Target, a CinA family protein from Ureaplasma: MVKKIKEYFESHKLTLSTCESATCGALASMLAEEAGISSFYKGGIVSYAKETKINLVGVDLKIIEDKGTISAETAKELARKTNQLLNTHVCLSVTGNAGPSGDENKEVGLFYVGVAVNDFCFAKEMQISDKGRLKNRIEMAFDALAYLSKILEK

Starting binder, a nanobody of 119 residues: QVQLVESGGGLVQAGGSLRLSCAASGSSNYIRIMGWYRQAPGKQRELVAAIVESGITDYADSVKGRFTISRDNAKNTVYLQMNSLKPGDTAVYYCNLFLAGYSPMIHYWGQGTQVTVSS

Predicted complex (target, then binder):
Amino acid sequence: MVKKIKEYFESHKLTLSTCESATCGALASMLAEEAGISSFYKGGIVSYAKETKINLVGVDLKIIEDKGTISAETAKELARKTNQLLNTHVCLSVTGNAGPSGDENKEVGLFYVGVAVNDFCFAKEMQISDKGRLKNRIEMAFDALAYLSKILEK
Amino acid sequence: QVQLVESGGGLVQAGGSLRLSCAASGSSNYIRIMGWYRQAPGKQRELVAAIVESGITDYADSVKGRFTISRDNAKNTVYLQMNSLKPGDTAVYYCNLFLAGYSPMIHYWGQGTQVTVSS
Repeated sequence: MVKKIKEYFESHKLTLSTCESATCGALASMLAEEAGISSFYKGGIVSYAKETKINLVGVDLKIIEDKGTISAETAKELARKTNQLLNTHVCLSVTGNAGPSGDENKEVGLFYVGVAVNDFCFAKEMQISDKGRLKNRIEMAFDALAYLSKILEK
Repeated sequence: QVQLVESGGGLVQAGGSLRLSCAASGSSNYIRIMGWYRQAPGKQRELVAAIVESGITDYADSVKGRFTISRDNAKNTVYLQMNSLKPGDTAVYYCNLFLAGYSPMIHYWGQGTQVTVSS
């Protein structure tokens, strides 16, 4: 999957950035498993804390107050703002709940993936089964890359 | 290079429906996002809806649940079904094709079609 993403970005001369919360570097690490990603991957931001989303990434406080940090709207803003900050054509963002939340099984594994392509933003709500925090982060990263592929491919 | 032909605008009473269509000509191996923007008098042009070739969509909050964007990839045509129209939807609606990749990233715009919603 990452190999096909690399080929797409290289053939179209596109650049990619990432903005991660719950995946906390797992998305960037998964991209880095493919050799030669520096041809298109410019880097990412790990915006774990709410304050980092607001102060570093520049997500509008009103969006976070109205919709929370785990929402489609926040995922889109993370992607849009990171695209601008890193001057990339495309940004892939993830915000969600990797756990552990003992009392709200519905919300553990809930996440949103954002994709900004220039001025456009798309987001998808996703739910995974809770497999523990480490496996959840990896599955969220994989599902985010799959969504990116669906945005870019015919 | 790329030509956009819009149709479907007009005058409609509040609560009514209209369907906009826009056909794009030209071929490219670039990313193609198609969409609709609108501009009301004295306001900035705003994105209403967008759709990628795979069918993934995005909508402005003000139109969610009322408007539906779709596309026919074989015809390179995008549609906007507008239901439950409100006077606040009155605007010139512009078809947009966005290319990313080989050339500089470019928006191609239609001429616009007027939508007027009377109360």

The site centers on target strand residues V117, F120 and F122, flanked by helices bearing Y8, H12, Y147, K150 and I151. The nanobody, numbered sequentially along its chain, reaches it with all three CDR loops and part of its framework. All structures and outcomes here come from computational prediction, so real binding may differ.

## Mutant 1: M105D

M105D, in CDR3, leaves the ranking about unchanged. The methionine rests against target H89 and N118, which the shorter, charged aspartate only grazes. Those contacts seem to contribute little, and the starting design stays in place.

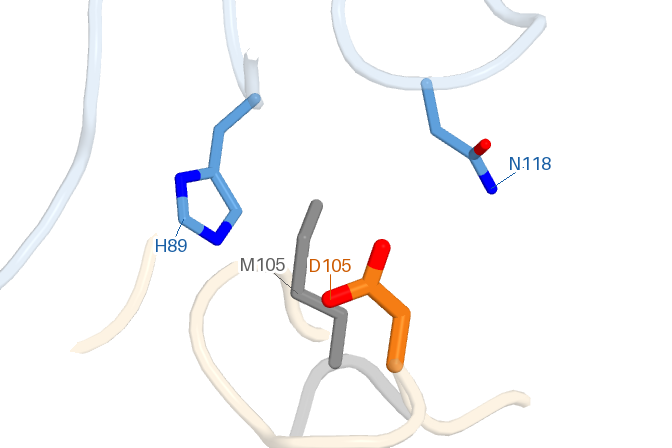
M105D near target H89 and N118, with the old side chain gray, the new one orange and target residues blue. Throughout, dashed lines are the polar contacts of just the one model drawn; the description keeps to bonds found in a majority of the models.

## Mutant 2: I56Y

In CDR2, I56Y is predicted to weaken binding sharply. Isoleucine nestles among target F122, Y147, K150 and I151. Tyrosine keeps the helix contacts but loses F122, suggesting that a long, flat ring cannot bridge strand and helix as the compact branched side chain does.

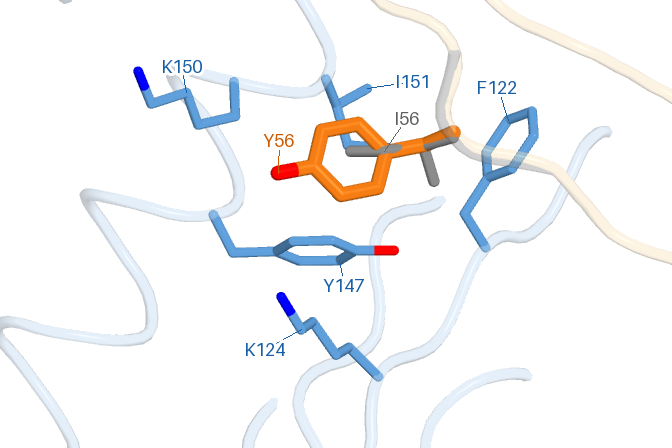
I56Y among target F122, Y147, K150 and I151.

## Mutant 3: F98I

The CDR3 substitution F98I ranks far worse. Both side chains touch target N118 and F120, while binder Y102 loses its contact with target K13. The contacts alone hardly explain so large a drop, but an aromatic ring may cover F120 better than isoleucine can.

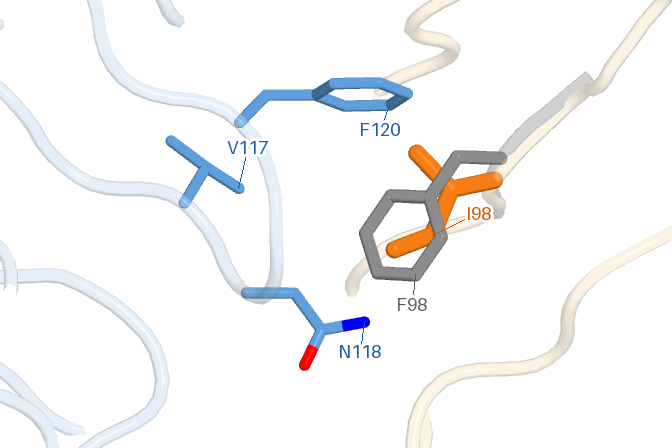
F98I beside target V117, N118 and F120.

## Mutant 4: I56P and F98W

Together, I56P and F98W come out far behind in the prediction. Proline in CDR2 keeps target K150 and I151 but gives up F122 and Y147. Tryptophan in CDR3 keeps target F120 but loses N118, and binder H107 slips off F120. Either substitution could be responsible, since both sites lose contacts.

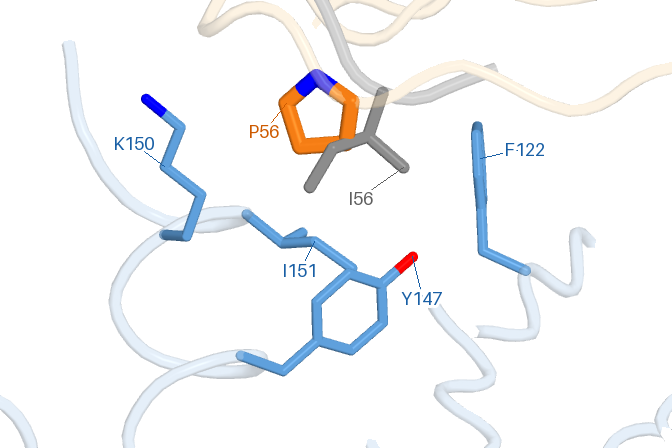
I56P with target F122, Y147, K150 and I151.

## Mutant 5: N96K

N96K, at the base of CDR3, ranks worse. Asparagine only brushes target F120, whereas lysine lies against it and forms a salt bridge with target D119. Binder Y37 also gains a hydrogen bond to D119, but binder H107 loses its contact with F120. The new polar interactions may not repay the cost of crowding a charge beside a hydrophobic patch.

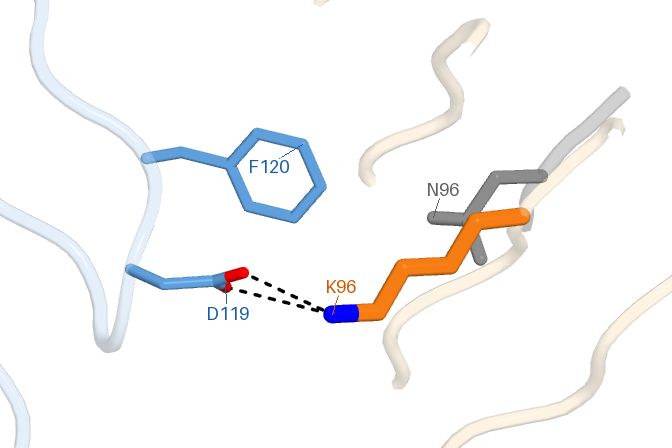
N96K next to target D119 and F120.

## Mutant 6: I33L

A large loss of binding is predicted for I33L in CDR1. Leucine touches the same target residues as isoleucine: V117, F120 and F122. Around it, however, binder L47 loses F120 and binder I56 loses F122. Moving the branch one carbon farther from the backbone may disturb how neighboring residues settle onto these rings.

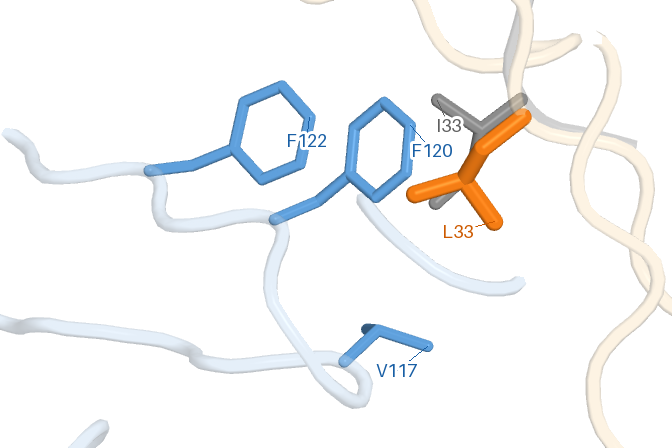
I33L facing target V117, F120 and F122.

## Mutant 7: I56L

I56L ranks far worse than the starting design. Leucine retains target Y147 and I151 but not F122 or K150, and nearby binder A50 and E53 lose F122 and K154, respectively. Like tyrosine and proline, it fails to hold F122, which suggests that this CDR2 position depends on isoleucine's shape as well as its hydrophobicity.

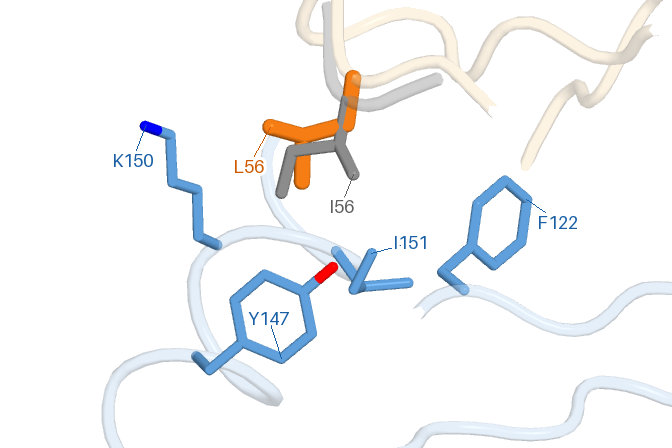
I56L among target F122, Y147, K150 and I151.

## Mutant 8: Y30Q and V52M

The pair Y30Q and V52M is predicted to weaken binding. In CDR1, tyrosine and glutamine alike only skim target H12. In CDR2, valine touches target F122 and I151, but methionine keeps only F122, and binder S54 loses its hydrogen bond to the backbone of target K150. The longer side chain may displace CDR2, though neither substitution is tested alone.

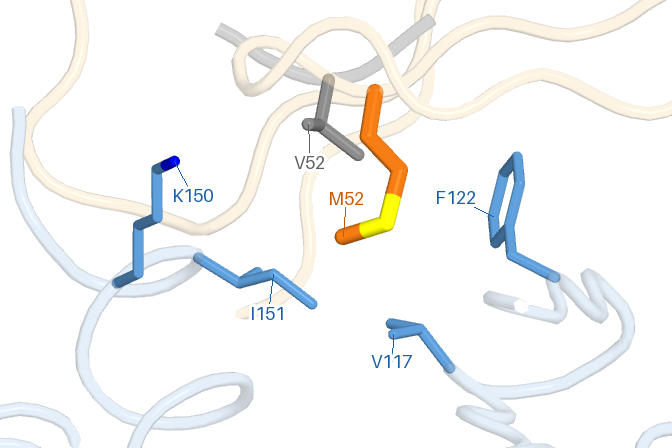
V52M near target V117, F122, K150 and I151.

## Mutant 9: I31L and T57A

With I31L and T57A, the binder comes out ahead in the prediction. In CDR1, isoleucine touches target Y8, L14 and L152, while leucine keeps L152 and trades the others for V117. Position 57 in CDR2 has only marginal contact with target F122 before and after. Leucine may sit more comfortably in this hydrophobic patch, but the contacts give no clear explanation and the credit cannot be divided. Both substitutions are carried forward in the best design so far.

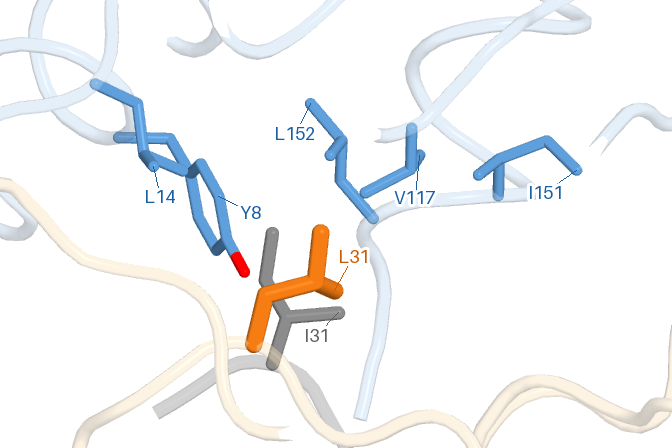
I31L with target Y8, L14, V117, I151 and L152.

## Mutant 10: F98L

F98L ranks worse than the best design so far. Leucine preserves the CDR3 contacts with target N118 and F120 and adds V117. Other contacts appear elsewhere, although binder I56 loses target F122. As with isoleucine here, an aliphatic side chain seems a poor stand-in for the phenyl ring, even when it reaches more target residues.

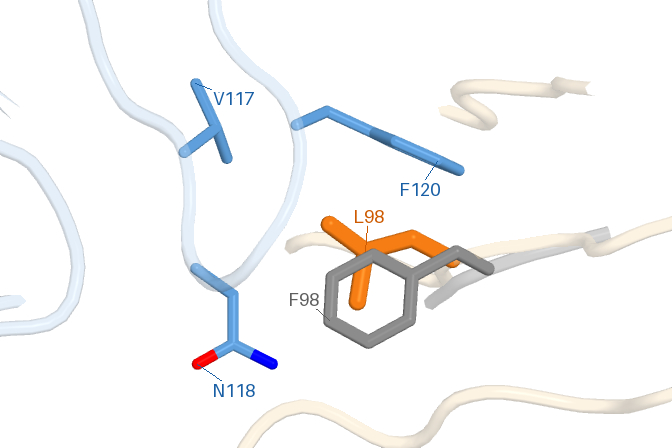
F98L beside target V117, N118 and F120.

## Mutant 11: Y102L

Predicted binding hardly moves with Y102L. In the best design so far, this CDR3 tyrosine only grazes target H12, and leucine makes no lasting contact at all. The position appears peripheral, and the substitution is not kept.

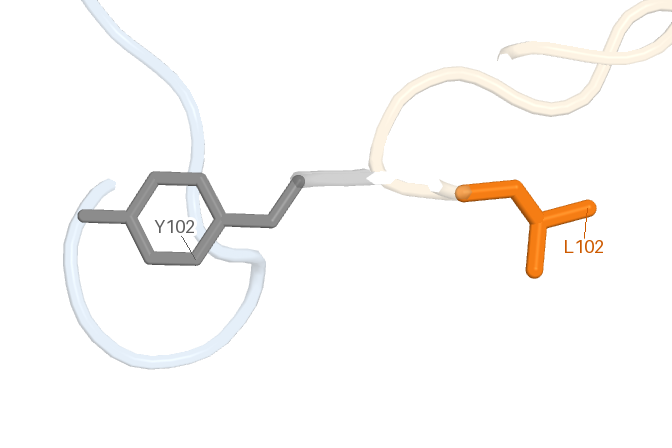
Y102L, with the old binder laid onto the new pose and no target residue close enough to draw.

## Mutant 12: A100L

A100L, in CDR3, is predicted to strengthen binding. Alanine scarcely reaches target L14 and V117, whereas leucine fits against both and extends to V90. The backbones of binder L100 and L31 now hydrogen bond to target Y8, and that of binder Y30 to target K154. The larger side chain probably fills a hydrophobic hollow and helps seat the loops. This mutant becomes the best design so far.

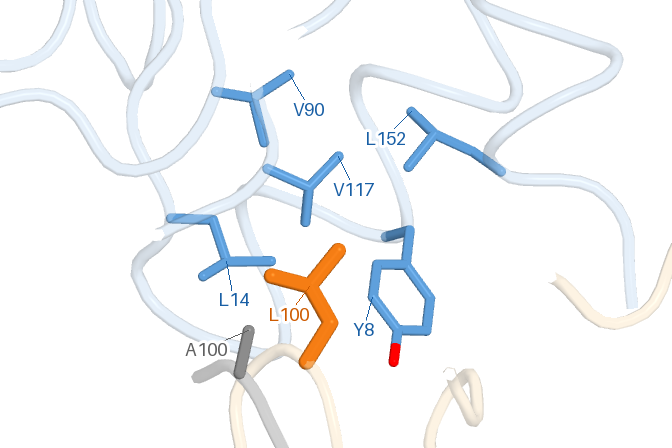
A100L among target Y8, L14, V90, V117 and L152.

## Mutant 13: E53V and F98N

Combining E53V and F98N puts the design far behind in the prediction. In CDR2, valine still touches target K154 but cannot form the salt bridge that glutamate now makes with it. In CDR3, the small, polar asparagine keeps target F120 but loses N118. The newly gained backbone hydrogen bonds to target Y8 and K154 also vanish. Losing the ring fits the earlier results at position 98, but its share of the damage is unknown.

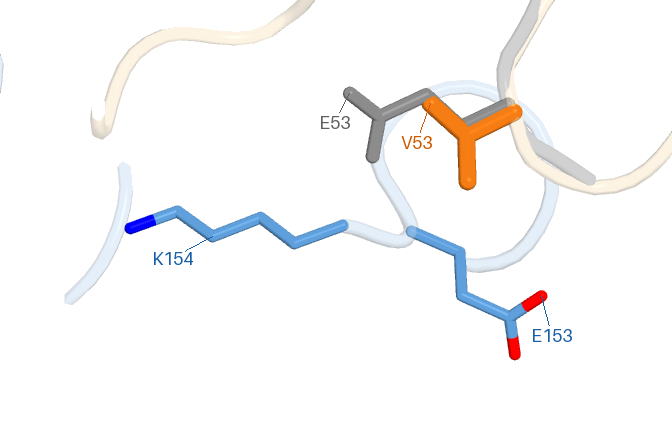
E53V near target E153 and K154.

## Mutant 14: I33V

I33V ranks about level with the best design so far and is not kept. Valine retains target F120 but no longer reaches V117 or F122, while binder A50 regains F122. Unlike leucine, valine shares isoleucine's branch next to the backbone, so that shape may matter more here than reach.

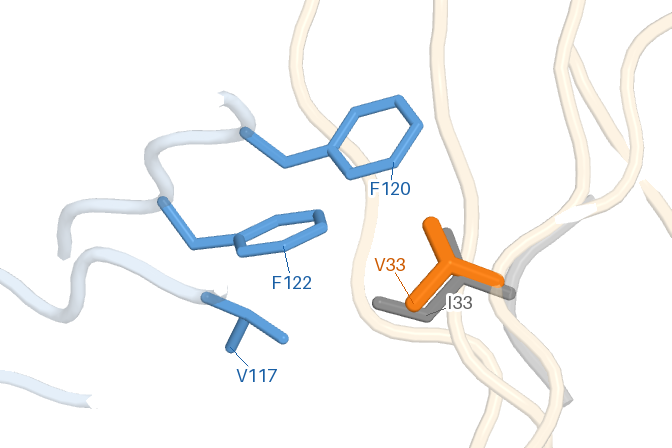
I33V facing target V117, F120 and F122.

## Mutant 15: N29I

N29I, in CDR1, makes little difference to predicted binding and is left out. Asparagine lightly brushes target Y8 and K154, and isoleucine similarly brushes H12 and K154. Added hydrophobicity seems to offer little where there is so little to bury.

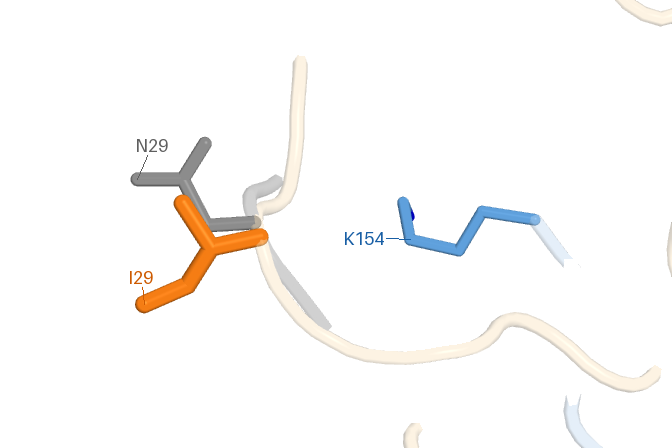
N29I near target K154.

## What this target wants

The best design overall carries I31L, T57A and A100L and ranks better than the start, with a confidently predicted interface.

Final sequence: QVQLVESGGGLVQAGGSLRLSCAASGSSNYLRIMGWYRQAPGKQRELVAAIVESGIADYADSVKGRFTISRDNAKNTVYLQMNSLKPGDTAVYYCNLFLLGYSPMIHYWGQGTQVTVSS

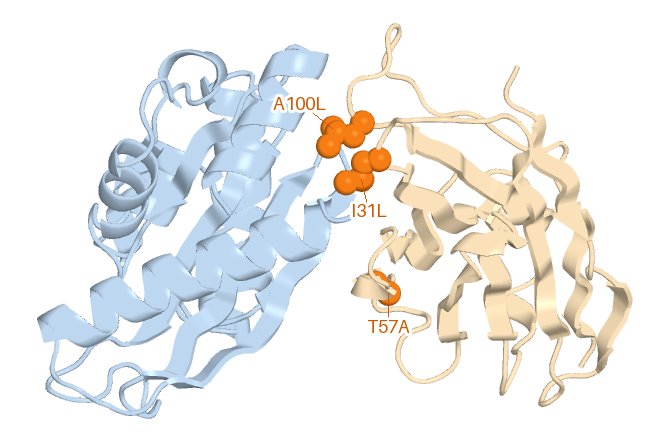
The whole final complex, with the target pale blue, the binder pale orange and side chains that differ from the start as orange spheres.

The predictions favor closely fitted hydrophobic side chains over target F120, F122 and the adjoining helix. In the binder, that means phenylalanine at 98, isoleucine at 56, and isoleucine or valine at 33. Leucine at 100 suits the patch formed by target L14, V90 and V117. Leucine at 31 and alanine at 57 are supported only as a pair.

Around this core, the modelled interface retains binder V52 against target F122 and I151, salt bridges from binder E53 and D58 to target K154 and K76, and hydrogen bonds from binder S54 and H107 to target K150 and D119. Their individual contributions are untested. Binder positions 29, 102 and 105 tolerate the substitutions tried, without gain.

The predictions argue against leucine at binder positions 33 or 56, tyrosine at 56, aliphatic replacements at 98, and lysine at 96 despite its salt bridge. They favor filling unused hydrophobic space while preserving the shapes that already fit.